The target is a prolyl-tRNA synthetase associated domain-containing protein from Alphaproteobacteria: MSEEALRAAFADHGLAWNVLEHPAVFTVEESAAIHDALPGAHTKNLFLKDAGGAFWLVTVDHARRVDLKALAVAIGARKLSFGKAGDMERLLGVTPGSVTPLAAINDREGRVRVVLDAGLAEAARVNVHPLRNTATVGLPGRALLGLLADWGHEPLVATIPERAFAPPGAGAEQDAKFVPDTGGKSD

The starting design is a 68-residue minibinder: NDEFEYYLNFGFKDPINFYEFEAMLDLIRDDYEDGEITKEEFDKLMKMFKIEYPKFFAEYEYQERKRR

Modelled complex:
């Protein structure tokens, strides 16, 4: 599906097509500048597969450091892992980096289970990609639910669990980087 | 190893934003801590992501240092 199809769906729902063009950003500081220029909640999108073969698309506040193991429990999924680019393209018609809840327009059979963070569902404006990662469009969270319903989805609205902070020294080794070079486990 | 092969073939062919990159590395780290992948496999994946996404990887390292 094209960006034109998204614009038509927005118009059918009485939604303004307020797209911001932007370059890719690589740092938290760079992202903050973009976020400061756009009102509303900013998101990240995780395309996941569980051990039972189910596919999930989870949309959450960008700053939420998600506990994916706790998430599996909260949403009734088996052990979660990231979905492969081939499945993403086949099921959602997007590539890595362009994942968005709006990609559900390409999954009319509901093969991908959509999860929206409860805070986003209540937000007056949620900022998401319009099928490309060089642009952002905003809409009310409830309007996003309405679009998903029109496309054959009934998203799960849930509180997305956050990772617990692990203090220094809790399971860490002497090289304090996240790349462990000590304390490895055997196969 | 099925988990290692999965991550090796994940396919970061287009740019992603930092926060999605962060979630991926967090999951890989969790799998290492849980014994799903070995230290050697973990080190290979980290090297691969550093080469393929040097700016995102550098930001991940910076953010992890700030949390300490």
């Amino acid at each position: 599906m094209s960006e034109e199809a998204l614009r038509a769906a927005f118009a059918d729902h009485g939604l303004a097509w307020n797209v911001l063009e932007h370059p890719a950003v690589f740092t938290v500081e760079e992202s903050a500048a973009i976020h400061d220029a756009l009102p509303g909640a900013h998101t990240k999108n995780l395309f996941l597969k569980d051990a039972g073969g189910a596919f999930w698309l989870v949309t959450v506040d960008h700053a939420r450091r998600v506990d994916l193991k706790a998430l599996a429990v909260a949403i009734g999924a088996r052990k979660l892992s990231f979905g492969k680019a081939g499945d993403m393209e086949r099921l959602l018609g997007v590539t890595p980096g362009s994942v968005t809840p709006l990609a559900a327009i390409n999954d009319r059979e509901g093969r991908v289970r959509v999860v929206l963070d409860a805070g986003l569902a209540e937000a007056a404006r949620v900022n998401v990609h319009p099928l490309r990662n060089t642009a952002t469009v905003g809409l009310p969270g409830r309007a996003l639910l309405g679009l998903l319903a029109d496309w054959g989805h009934e998203p799960l609205v849930a509180t997305i669990p956050e990772r617990a902070f692990a203090p220094p020294g809790a399971g860490a080794e002497q090289d304090a980087k996240f790349v462990p070079d000590t304390g490895g486990k055997s196969d | 190893n099925d988990e290692f092969e999965y991550y090796l073939n994940f396919g970061f062919k287009d740019p992603i934003n930092f926060y999605e990159f962060e979630a991926m590395l967090d999951l890989i780290r969790d799998d290492y801590e849980d014994g799903e992948i070995t230290k050697e496999e973990f080190d290979k994946l980290m090297k691969m992501f550093k080469i393929e996404y040097p700016k995102f990887f550098a930001e991940y390292e910076y953010q992890e240092r700030k949390r300490r």

The site combines nonpolar side chains, including the target's F26, V28, F82 and P96, with basic ones such as K44, R65, K69 and R163. The binder lays its second helix across this surface, with its first helix beside target F82 and its fourth near target F26. All structures and binding effects described here come from computation, with none measured. Each candidate is compared with the template, the best design so far.

The first candidate carries M24I, D26Q and R67L. In the binder's second helix, M24 rests on target F82 and D26 forms salt bridges with target R65 and R163, while R67, in the fourth, touches target F165. The candidate scores below the template and has no reliable modelled position. Losing the acid between the arginines is a plausible cause, though the mutations cannot be separated.

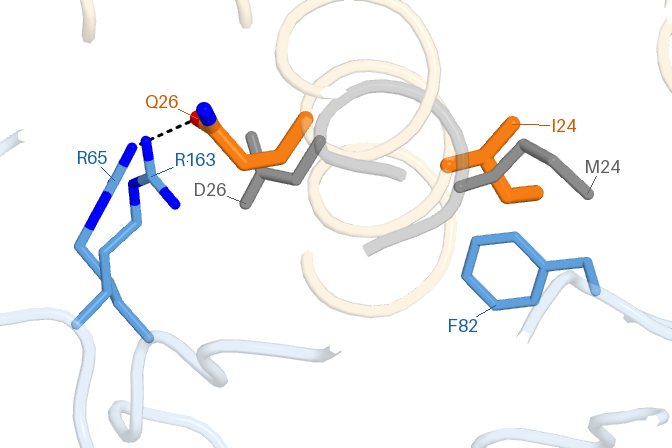
D26Q and M24I near target R65, F82 and R163, with old side chains gray, new ones orange and target residues blue. In every panel, a dashed line is a polar contact in that particular model; the description keeps to bonds found in a majority of the models.

Next come R29Y and A58E. Binder R29 touches target F178 but lies near the like charges of R65 and R163; A58 makes no lasting contact. The pair scores level with the template and is dropped. Y29 keeps the F178 contact and hydrogen-bonds to the backbone of target K177, while E58 stays free. The binder shifts and gives up hydrogen bonds elsewhere, perhaps cancelling any relief from repulsion.

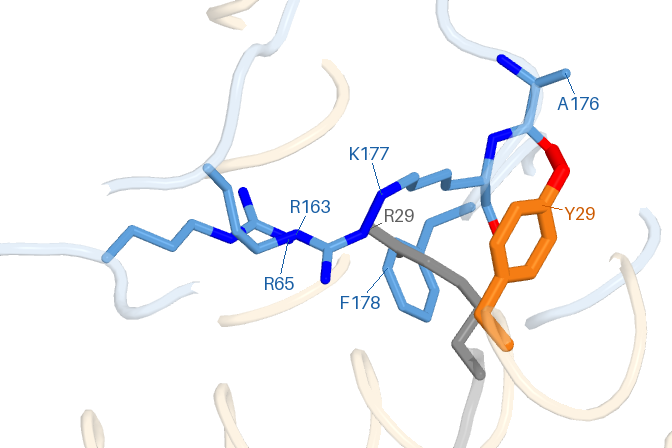
R29Y with target R65, R163, A176, K177 and F178.

E22L and E59R each replace an acid. Binder E22 pairs with target R65, and E59, in the fourth helix, touches target T27 and hydrogen-bonds to the backbone of V28. This candidate is less likely to bind, by the model, and cannot be placed with confidence. Making the binder more positive probably suits this basic surface poorly.

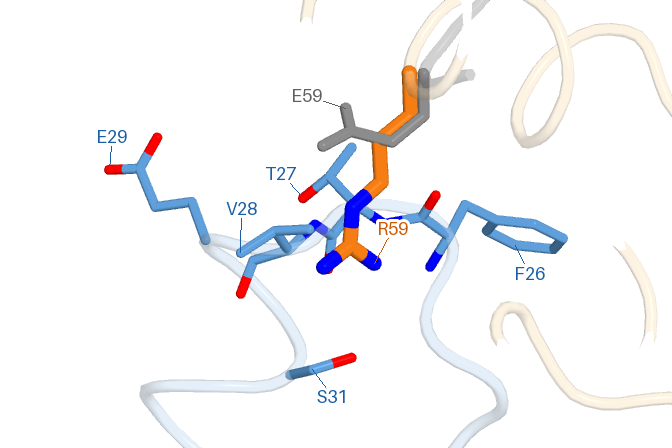
E59R, overlaid on the template's pose, with target F26, T27, V28, E29 and S31.

R29Y returns, now with E20M. Binder E20, in the second helix, lies against target N45 and L46 and hydrogen-bonds to the N45 backbone. The combination is computed to be favorable and becomes the template. M20 grazes target F82, P96 and G97, and Y29 grazes R163. As the binder shifts, its N17 packs against target F26 and its F18 forms a backbone hydrogen bond with that residue. Since R29Y brought no gain alongside A58E, methionine is the likelier contributor, perhaps because it suits nonpolar neighbors better than a charge does.

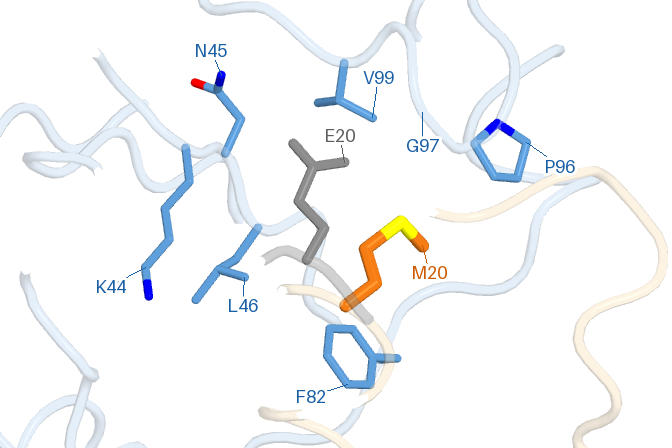
E20M with target K44, N45, L46, F82, P96, G97 and V99.

F10E and F56L remove aromatic rings from the first and fourth helices. Binder F10 packs against target F82, while F56 brushes target F26 and T27. The result scores below the template. E10 lies against target K84, and L56 only skims F26. The cost may come from leaving F82 with less nonpolar cover, from shrinking position 56, or both.

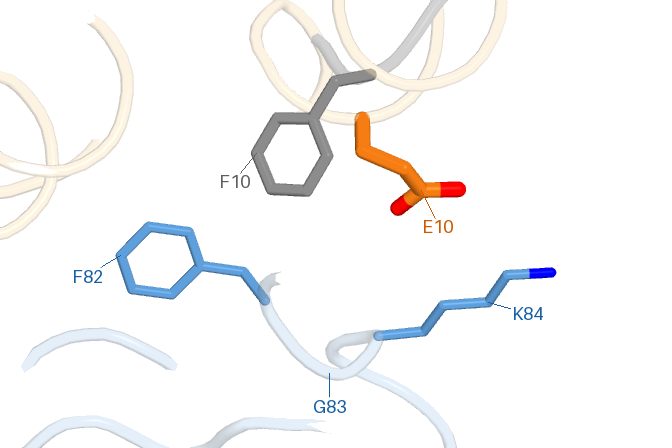
F10E with target F82, G83 and K84.

Another candidate combines Y6F, I16P and R68Q. Binder Y6 touches target S81 and hydrogen-bonds to the backbone of F82; the loop residues I16 and R68 lightly touch target F26 and pack on target P168, respectively. The set is computed to be unfavorable. F6 moves against target K84, P16 still grazes F26, and Q68 meets target F165. Phenylalanine offers no polar interaction to replace the hydroxyl's bond, and proline may constrain the loop, but neither effect is isolated.

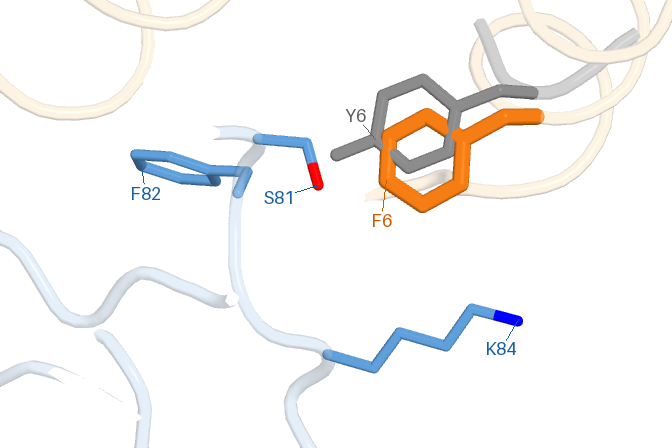
Y6F with target S81, F82 and K84.

F10E is then combined with D14L and F57Y. Binder F10 sits on target F82, D14 in the following loop just reaches target A85 and P96, and F57 has no persistent contact. This candidate is more likely to bind, by the model, and all three mutations enter the template. E10 forms a salt bridge with target K84, L14 packs against F82, and Y57 stays off the target. Binder I16 also gains contact with P96. Leucine appears to take over the nonpolar role of F10, which could explain why F10E fares differently here.

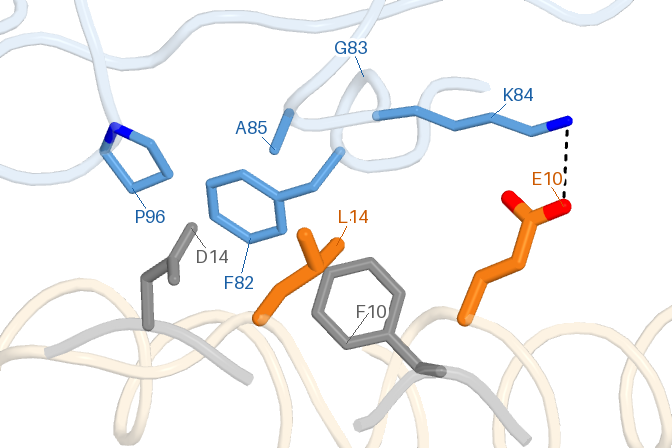
F10E and D14L with target F82, G83, K84, A85 and P96.

With M24I and Q63D, one mutation falls on a residue packed against target F82 and the other on a fourth-helix residue with no stable contact. The candidate scores below the template. I24 still meets F82 and D63 grazes target Q174, but binder F56 loses its packing on target F26. Branched isoleucine may fit the helix less well than flexible methionine, although the contacts do not settle the cause.

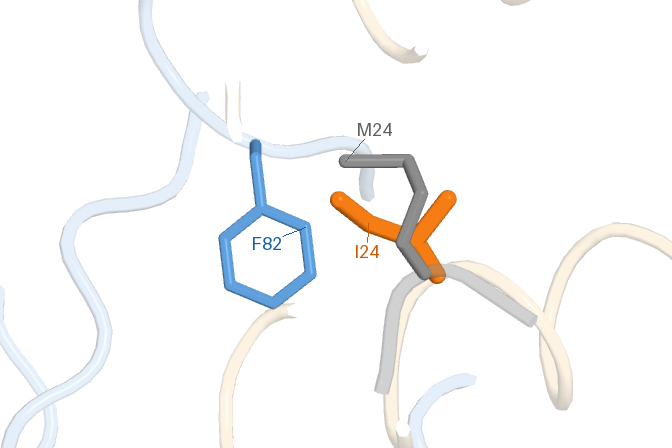
M24I beside target F82.

Y6E and Y29D exchange tyrosines for acids. Binder Y6 contacts target S81 and the F82 backbone, and Y29 lies on target A176 and F178. The exchange scores above the template and is carried forward. E6 packs against F82 and forms a salt bridge with target K84, which binder E10 gives up. D29 pairs with target R163 and K177, while binder L14 and M20 settle against target P96. Better charge matching and closer nonpolar packing may both contribute.

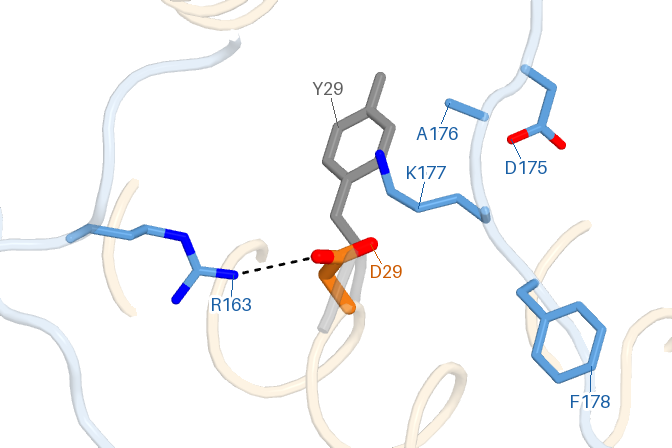
Y29D with target R163, D175, A176, K177 and F178.

D26Q is tested with E36Y and F56V. Binder D26 bridges target R65 and R163, the loop residue E36 barely reaches target K79, and F56 packs against target F26. By the model, this candidate is less likely to bind. Q26 hydrogen-bonds to R163 and the backbone of target V66 and L68, Y36 lies on K79, and V56 only brushes F26 and T27. Neutral hydrogen bonds may be a poor substitute for the salt bridges, and valine offers less surface than phenylalanine.

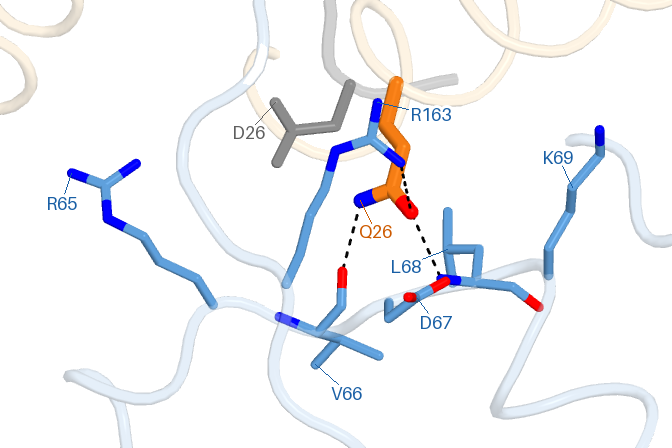
D26Q with target R65, V66, D67, L68, K69 and R163.

D26W, D31W and R67W introduce tryptophans. Binder D26 pairs with target R65 and R163, D31 pairs with target K79, and R67 touches both arginines, F165 and the A164 backbone. The candidate scores far below the template. W26 lies against the arginines and target V66, W31 makes no lasting contact, and W67 keeps only F165. Binder L14 also leaves target F82. The bulky rings probably displace the binder while sacrificing its charge pairs.

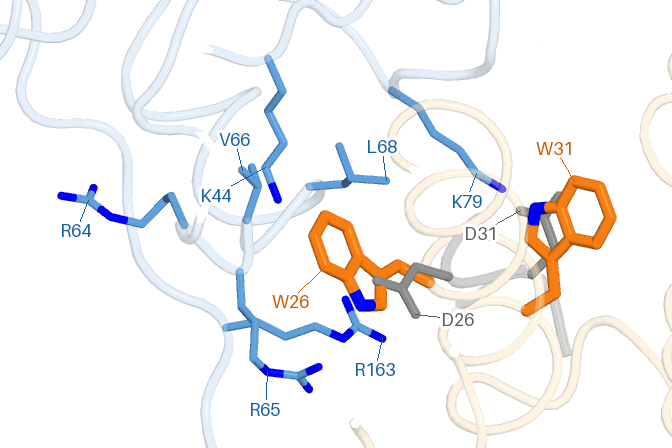
D26W and D31W with target K44, R64, R65, V66, L68, K79 and R163.

D29Y restores a tyrosine, this time alongside Q63D. Binder D29 forms salt bridges with target R163 and K177, and Q63 grazes target R65. The pair is computed to be about neutral, so the template stands. Y29 packs against K177, and D63 has no stable contact. Position 29 seems to accept either packing or charge pairing, which cautions against crediting the earlier gain to its salt bridges alone.

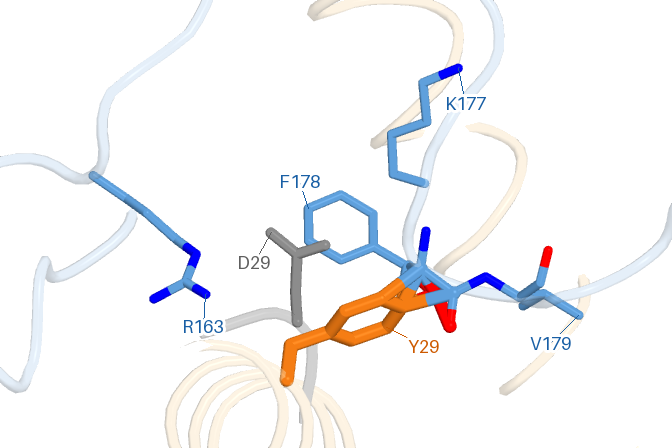
D29Y with target R163, K177, F178 and V179.

Y19K and D26G both alter the second helix, where Y19 packs against target K44 and D26 pairs with target R65 and R163. This candidate is far less likely to bind, by the model, and no dependable pose emerges. Lysine would bring a like charge toward K44, while glycine removes the salt bridges and may loosen the helix.

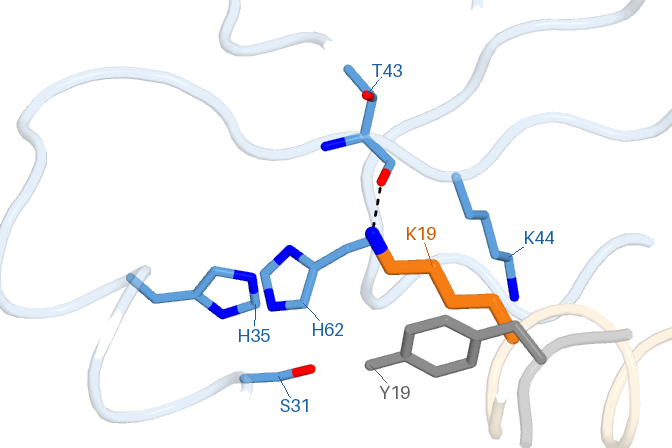
Y19K with target S31, H35, T43, K44 and H62.

G11R and I16H affect the first helix and the following loop. Binder G11 lightly touches target F82, and I16 packs against target F26 and P96. The pair is computed to be strongly unfavorable. R11 hydrogen-bonds to the backbone of target L80 but lies near the positive K79, and H16 retains only P96. The binder's E6–K84 and L14–F82 contacts with the target also disappear. Repulsion and poorer nonpolar packing are both plausible causes.

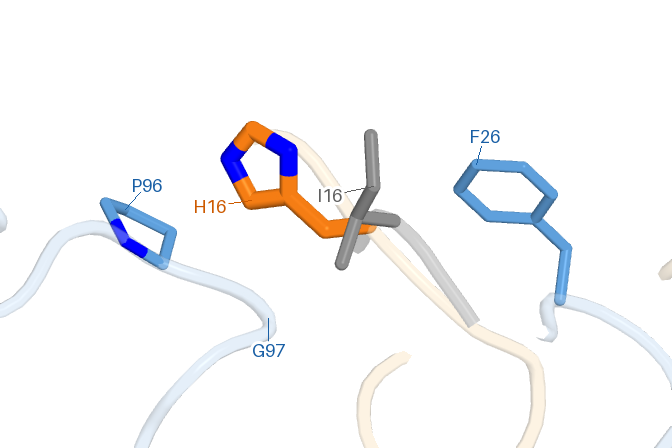
I16H with target F26, P96 and G97.

E59F, Y60Q and Q63N all fall in the fourth helix. Binder E59 rests on target V28 near the like charge of E29, while Y60 and Q63 skim target R65. The candidate scores far below the template and cannot be positioned reliably. The modest contacts of the old residues do not explain so large a loss.

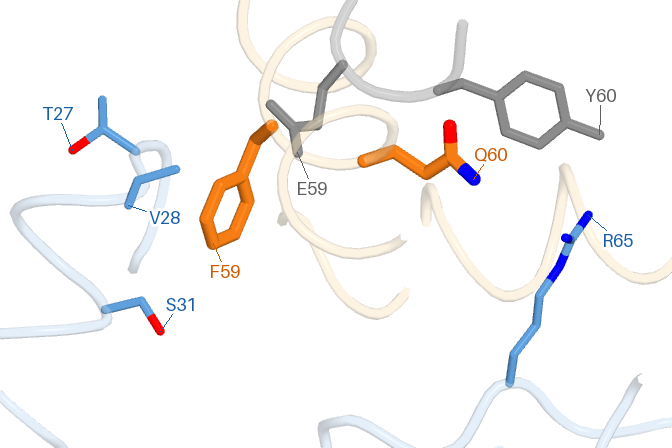
E59F and Y60Q with target T27, V28, S31 and R65.

The best design carries Y6E, F10E, D14L, E20M, R29D and F57Y. It scores far above the start and has a confidently predicted interface: NDEFEEYLNEGFKLPINFYMFEAMLDLIDDDYEDGEITKEEFDKLMKMFKIEYPKFYAEYEYQERKRR

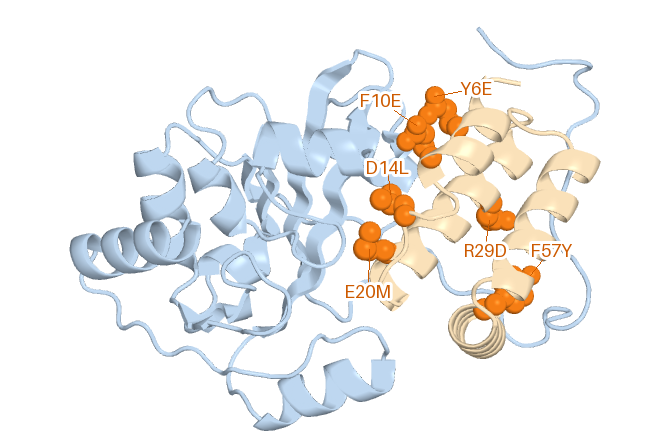
The whole final complex, with the target pale blue, the binder pale orange and side chains that differ from the start as orange spheres.

The predictions favor a binder that covers the target's nonpolar patches and meets its basic residues with acids. Binder L14, M20, M24 and L27 supply nonpolar side chains around target F82 and P96, while I16 and F56 pack against target F26 and F18 bonds to its backbone. Binder Y19 lies against target K44. Among the acids, binder E6 pairs with target K84, E22 with K44 and R65, D26 with R65 and R163, D30 with R163, D31 with K79 and D34 with K69. Position 29 accepts aspartate or tyrosine.

The predictions disfavor replacing D26, shrinking F56, putting isoleucine at 24, adding positive charge near the target's lysines and crowding the acidic face with tryptophans. Because the mutations were tested in groups, each of these preferences remains an inference.